The target is a bacterial metal-sulfur cluster assembly factor.

Target sequence: MPMNEEQIMTALEEVIDPEIGINIVDLGLVYGIEDKGNGNVVVEMTLTIPECPLVDQIVADVKKAAESVEEIEQAEVKLVFEPKWTPALISDDAREQIRARQMSAT

Starting binder sequence: SSSFFFFSEEELEELLDEVYEELGEDAYEQLAHMIKKFEEAIEDDDGDDEDDEEELEEAMEDLELFVYVLRIKLEVVRRRR

The predicted pose of the binder on its target:
Amino acid sequence: MPMNEEQIMTALEEVIDPEIGINIVDLGLVYGIEDKGNGNVVVEMTLTIPECPLVDQIVADVKKAAESVEEIEQAEVKLVFEPKWTPALISDDAREQIRARQMSAT
Amino acid sequence: SSSFFFFSEEELEELLDEVYEELGEDAYEQLAHMIKKFEEAIEDDDGDDEDDEEELEEAMEDLELFVYVLRIKLEVVRRRR
Repeated sequence: MPMNEEQIMTALEEVIDPEIGINIVDLGLVYGIEDKGNGNVVVEMTLTIPECPLVDQIVADVKKAAESVEEIEQAEVKLVFEPKWTPALISDDAREQIRARQMSAT
Repeated sequence: SSSFFFFSEEELEELLDEVYEELGEDAYEQLAHMIKKFEEAIEDDDGDDEDDEEELEEAMEDLELFVYVLRIKLEVVRRRR
């Protein structure tokens, strides 16, 4: 059975960027999921800022979330910085959340 | 139009300095690039083309989102002190 990318992406929506407080999928940090076969996947992702002291925590959370999907035996996280992350990748849902936070900060 | 002027030059200069000092050269260069794109969109907006207004709005929104992310990152750095 081919890899169920939708289930993996749904699991990754539970991984929160600990500084921003928005999930990594909505921030546009997940560039792709590569199916290696036999329950092995590679999650290709980036960071909003390359100098992130919490990178090990985010990587561990991503690995754990991807491996929580029933058919996944092992997930590897591939951290890349090309293409460079840009705020244009932020989802509409996250943009609405950001706007709501800014409006409530009167 | 006046609705697209949301950042003072002084605010952006202070943010650039703080980003350079606290978040590193890559973040600084990206912010500077986005400020330049926004400034270029303002200069190119001659007011007779709907594409110019859309370009300005996109550049402005991208800058606002990046500033939001950067201010959060800076606040986290301050709390760790």

Every structure and binding effect described here is predicted by computation, not measured.

True or false: relative to the starting design, Q30V+V76F would favor binding?

False; predicted binding is weaker, so the start remains the reference, the best design so far on which each step builds. Binder Q30, in helix 2, hydrogen-bonds to the backbone of target W85, whereas valine only grazes target K84. In helix 3, F76 meets target E19 as valine does. The lost hydrogen bond may outweigh contacts gained elsewhere, though the bulkier F76 could also contribute.

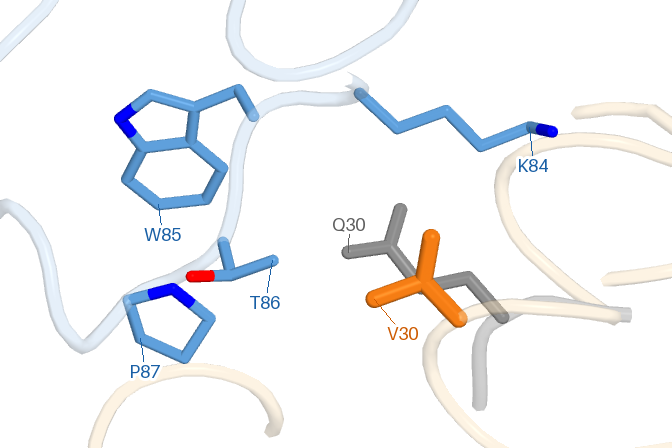
Q30V near target K84 and W85, with the old side chain gray, the new one orange and target residues blue. Only one of the repeated predictions is pictured each time, with dashes for its possible hydrogen bonds; the text goes by what most predictions agree on, which may be fewer bonds.

Does D26F+Y68R leave binding intact?

Yes, predicted binding is essentially untouched. F26, in helix 2, rests against target P50 and E51. In helix 3, R68 keeps target I98 but gives up tyrosine's hydrogen bond to target R101 and sits near the like charge of target R99, which gains a salt bridge to binder E64. Gains and losses may cancel, and neither substitution is kept.

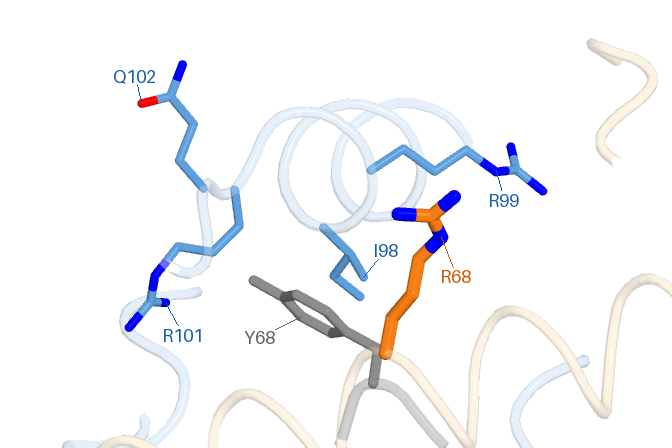
Y68R beside target I98, R99, R101 and Q102.

Could L65M+R80Y boost affinity for the target?

No, computed affinity stays level, and the reference stands. In helix 3, M65 loses target P87 but still covers target I90, R95 and I98, suggesting that another long hydrophobic side chain can stand in for leucine. Near the binder's end, Y80 trades arginine's contact with target P53 for a faint one with target L54.

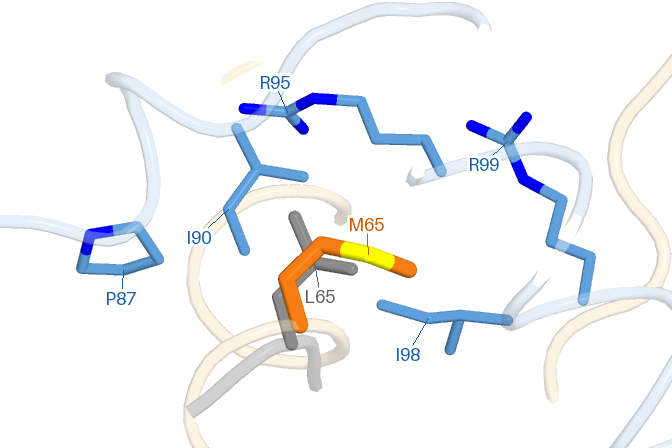
L65M among target P87, I90, R95 and I98.

True or false: K73I+R80F would bind better than the reference?

False; predicted binding falls sharply. Binder K73, in helix 3, forms a salt bridge with target E19, hydrogen-bonds to target T48 and lies along target I20 and I49. Isoleucine retains only I49, while F80 shifts from target P53 to L54. Since an aromatic residue at 80 is tolerated in the previous step, losing lysine's polar interactions is the likelier cause.

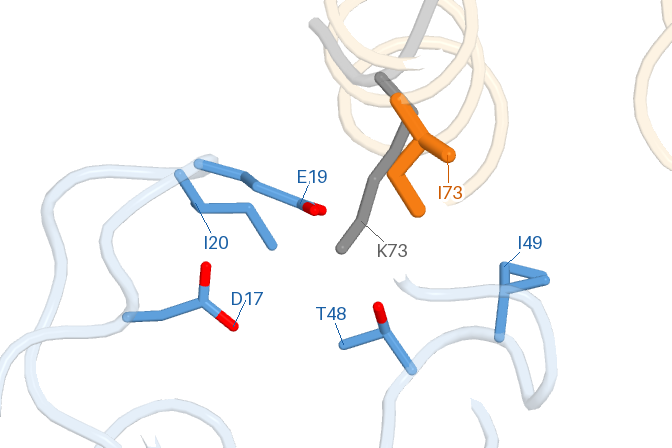
K73I with target E19, I20, T48 and I49.

Does binding hold up under Q30H+K73R?

Yes, it is modelled as about the same, so the reference stays. R73 preserves lysine's contacts and adds a salt bridge to target D17, consistent with this acidic loop suiting a long, positive side chain. H30 leans on target K84 but lacks the hydrogen bond to target W85, possibly offsetting that gain.

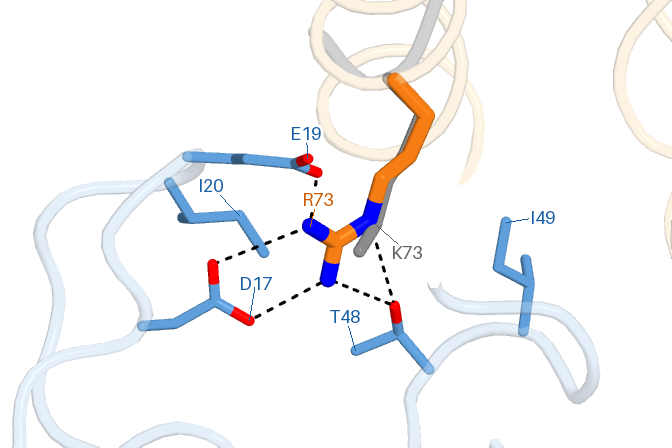
K73R with target D17, E19, T48 and I49.

Could D26F+V69S strengthen binding?

No, predicted binding is far poorer, and the binder cannot be placed reliably on the target. In the reference, D26 only brushes target P50, while V69 in helix 3 sits against target I20. D26F is tolerated alongside Y68R, so suspicion falls on serine, a small, polar partner for a hydrophobic isoleucine.

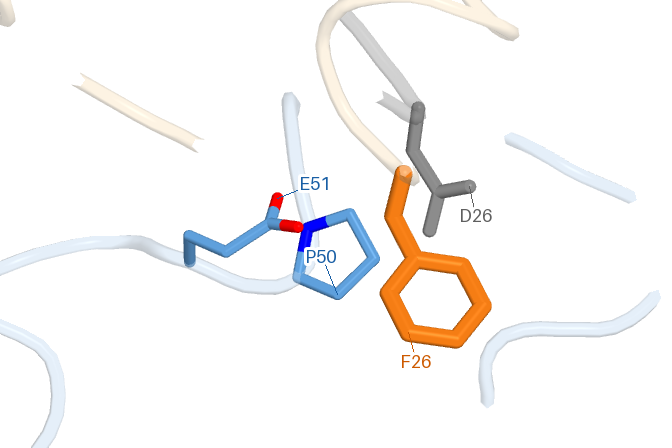
D26F near target P50 and E51.

True or false: L23R+F66Y would favor binding?

False; it is predicted to disfavor binding strongly. Binder F66, in helix 3, nestles against target I49, W85 and P87, and tyrosine loses I49. R23, replacing a marginal contact in helix 1, reaches I49, pairs with target E19 and hydrogen-bonds to the backbone of target E51. Those gains do not rescue the design; a hydroxyl may be costly in this nonpolar patch, although neither substitution is tested alone.

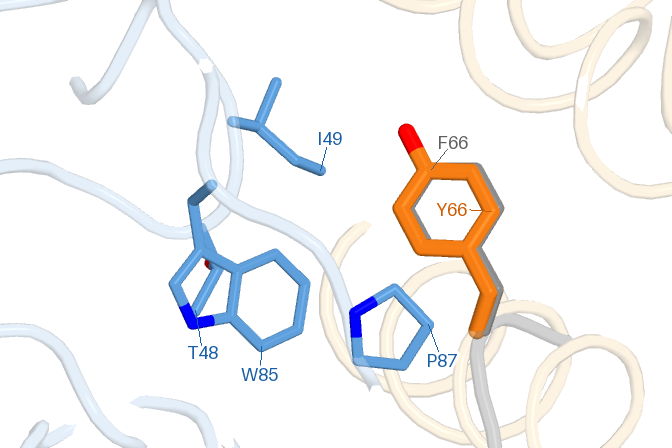
F66Y against target I49, W85 and P87.

Does I72Y+R80V leave binding intact?

No, modelled binding is severely impaired. Binder I72, in helix 3, contacts target E19 and I20, but tyrosine keeps only I20. V80 loses target P53 and finds no lasting partner. A large ring may fit poorly at 72, though shortening residue 80 could share the blame.

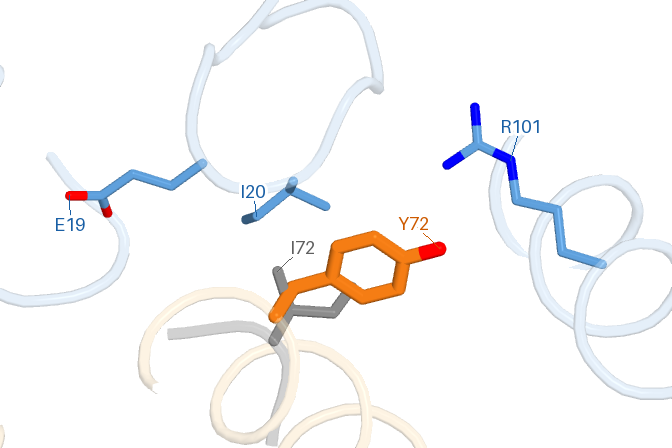
I72Y near target E19, I20 and R101.

Could Q30I+Y68W raise affinity?

No, it is expected to lower it. W68 spreads onto target I20 and I22 but lacks tyrosine's hydrogen bond to target R101. I30 forfeits the hydrogen bond to target W85 and merely skims target P50. The broader nonpolar contact apparently fails to repay these polar losses.

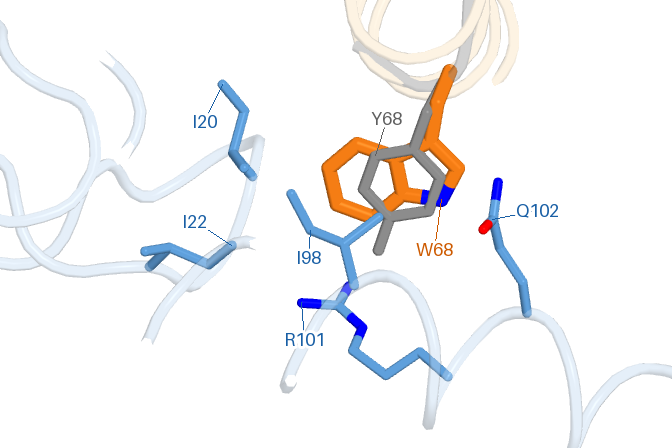
Y68W among target I20, I22, I98, R101 and Q102.

True or false: G24K+L70N would improve on the reference?

False; predicted binding is much weaker, with no dependable bound arrangement. In the reference, binder loop residue G24 has no regular partner and L70, in helix 3, only grazes target I49, so the contacts explain little. Losing a flexible glycine or a hydrophobic leucine might instead disturb the binder's own fold.

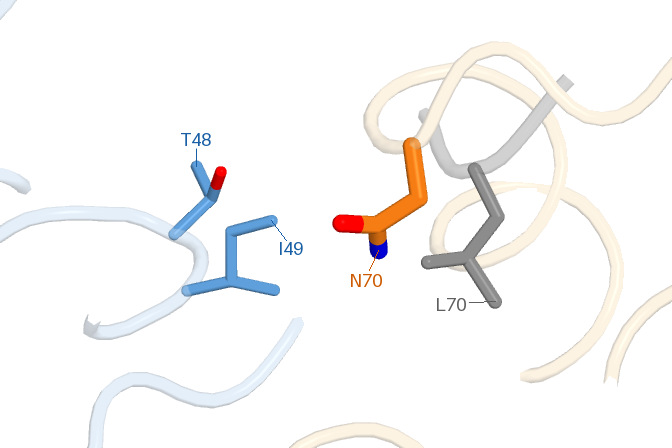
L70N near target T48 and I49.

Is binding preserved with E61D+L65V?

No, computed binding weakens. In helix 3, D61 keeps glutamate's salt bridges to target R95 and R99. V65 loses target P87, but so does the tolerated M65, so that loss alone is no explanation. Shorter side chains may fit less snugly, or aspartate and valine may support the helix less well.

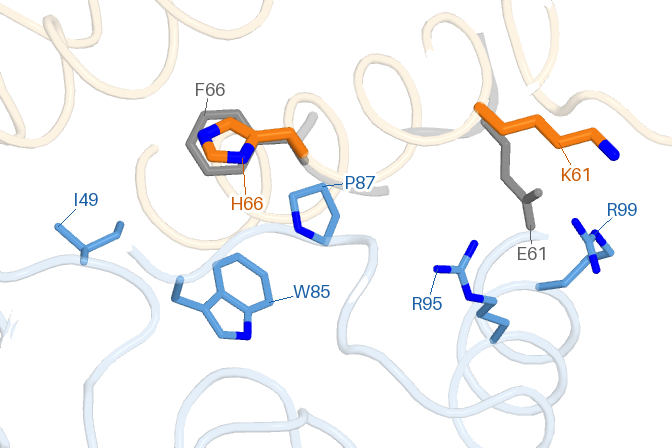
E61D+L65V with target P87, I90, R95, I98 and R99.

Could E61K+F66H tighten binding?

No, predicted binding drops steeply, and the binder's placement becomes uncertain. Lysine puts a positive charge where E61 pairs with target R95 and R99, while histidine puts a polar ring where F66 meets target I49, W85 and P87. Either mismatch could account for the result.

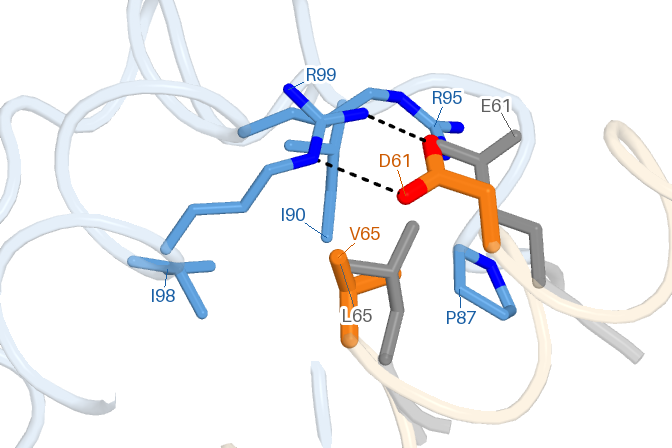
E61K+F66H with target I49, W85, P87, R95 and R99.

True or false: relative to the reference, D45A+I72V would favor binding?

True; predicted binding improves, and this design becomes the reference. Binder loop position 45 has no sustained target contact as either residue. V72 keeps target I20, while both it and binder K73 stop pressing against target E19. The contacts do not explain the gain; a smaller residue at 72 may fit more easily, or A45 may act through the binder's fold.

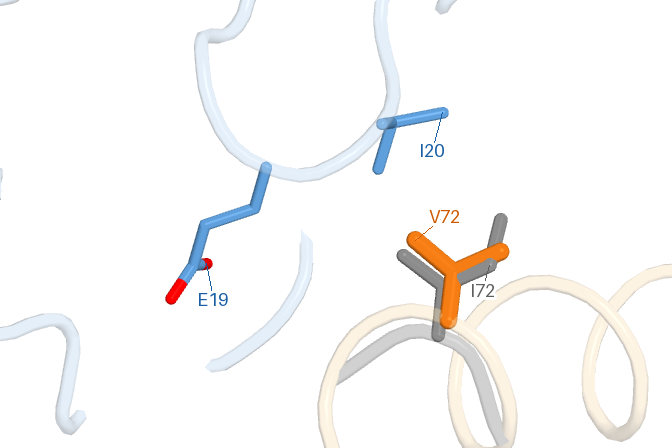
I72V beside target E19 and I20.

Does G24N+D26E leave binding intact?

Yes, modelled binding hardly moves, and the pair is not carried forward. Binder N24 only skirts target I49 and E51, and E26 rests on target P50 just as aspartate does in the current reference. These seem to be peripheral positions with room for modest changes.

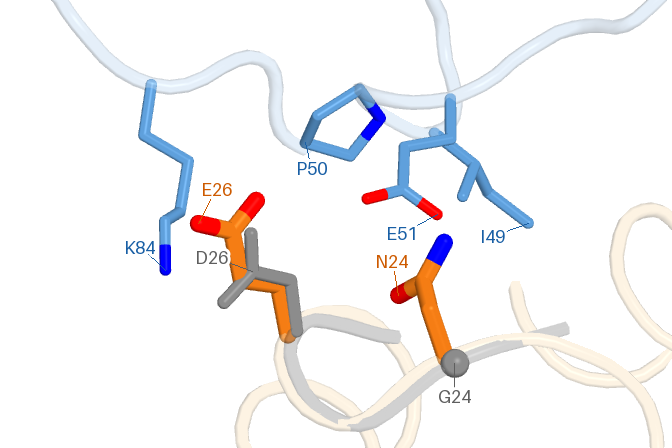
G24N+D26E near target I49, P50, E51 and K84.

Could D62N+V76A boost affinity?

Yes, predicted affinity rises, and both substitutions join the reference. In helix 3, N62 settles against target A88, which aspartate only brushes, and A76 keeps the contact with target E19. Binder K73 gains a salt bridge to target D17 and closer contact with target E19 and I20, although binder L70 loses target I49. Less bulk at 76 may ease the fit against the acidic loop, but neither substitution can be credited alone.

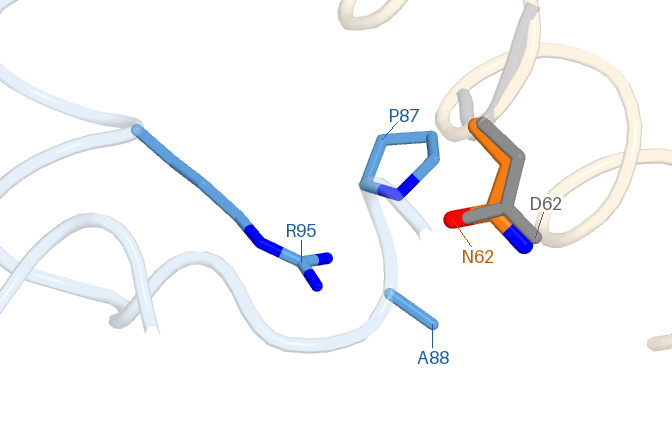
D62N with target P87, A88 and R95.

True or false: D46R+E64M would strengthen binding?

False; predicted binding is unaffected, and the reference stands. Binder loop position 46 has no stable partner with either charge, and position 64 in helix 3 goes from no regular contact to a glancing one with target Q102. Both probably lie too far from the interface to matter much.

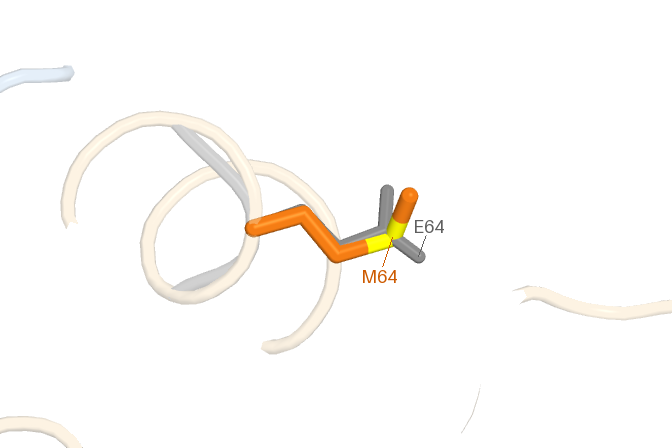
E64M, with no target residue near enough to draw.

Does Q30H+K73R leave binding intact in the updated reference?

Yes, computed binding is again level, and the pair is not adopted. Binder K73 already pairs with target D17 and E19; arginine keeps those salt bridges and adds a hydrogen bond to target T48, but lies less closely along E19. H30 touches target K84 and W85 without glutamine's hydrogen bond. The exchange appears even.

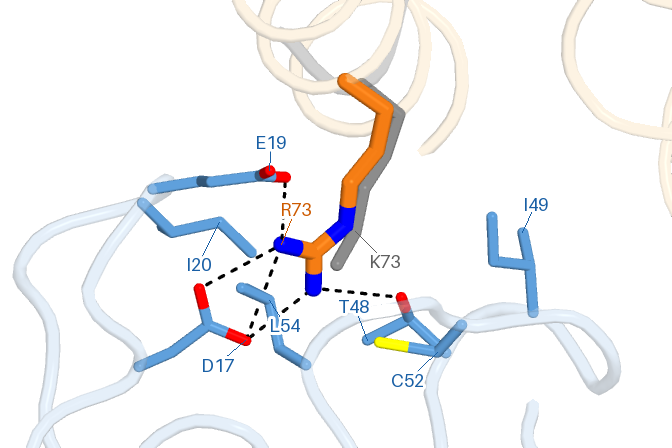
K73R among target D17, E19, I20, T48 and I49.

Could D26E+F66P increase affinity?

No, predicted binding deteriorates greatly, and no trustworthy complex emerges. Binder D26 only skims target P50 and K84, and D26E is tolerated alongside G24N, which points to F66P. Proline removes the aromatic ring lying on target W85 and P87 and probably distorts helix 3 as well.

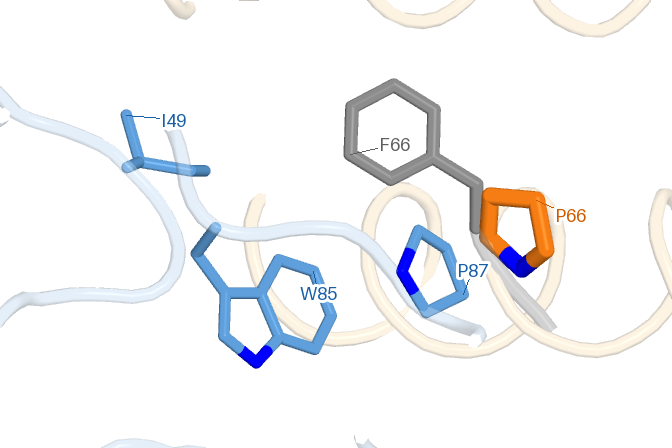
F66P beside target I49, W85 and P87.

True or false: F5S+Y68E would favor binding?

False; binding is predicted to be far weaker. Binder loop residue F5 contacts target Q102, and serine does not. E68 still meets target I98 and Q102 but loses the hydrogen bond to target R101, and forms no salt bridge despite the nearby arginines. Since R68 is tolerated without that bond, the cost may come from glutamate's shorter, acidic side chain, from losing F5, or both.

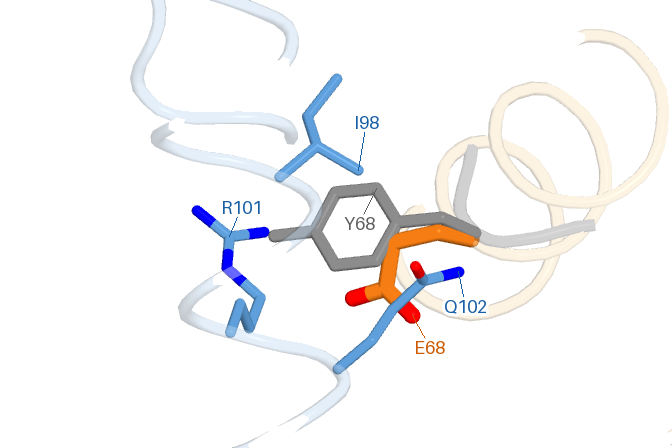
Y68E with target I98, R101 and Q102.

The best design overall carries D45A+D62N+I72V+V76A and has a confidently modelled interface, with better predicted binding than the start.

Final binder sequence: SSSFFFFSEEELEELLDEVYEELGEDAYEQLAHMIKKFEEAIEDADGDDEDDEEELEEAMENLELFVYVLRVKLEAVRRRR

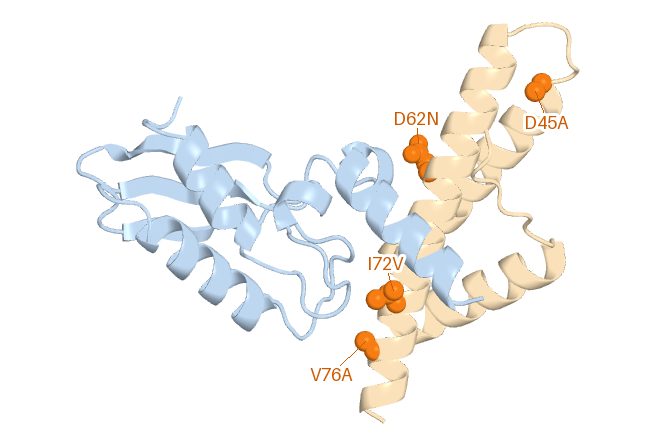
The final complex, with the target pale blue, the binder pale orange and the side chains of D45A+D62N+I72V+V76A as orange spheres.

What does this target want from a binder?

The predictions favor an interface carried mainly by helix 3, though paired substitutions make each preference an inference. Its nonpolar center uses phenylalanine at binder position 66 against target W85 and P87, valine at 69 against target I20, and leucine or methionine at 65 against target I90 and I98. Complementary charges flank it: lysine or arginine at 73 for target D17 and E19, and an acidic residue at 61 for target R95 and R99. Binder Q30 and Y68 supply hydrogen bonds, with histidine and arginine respectively tolerated, and the best design has a neutral N62 and compact V72 and A76.

The predictions argue against polar residues or proline at binder position 66, serine at 69, uncharged isoleucine at 73, charge reversal at 61, branched hydrophobic residues at 30, tryptophan or glutamate at 68, and large aromatic rings at 72 or 76.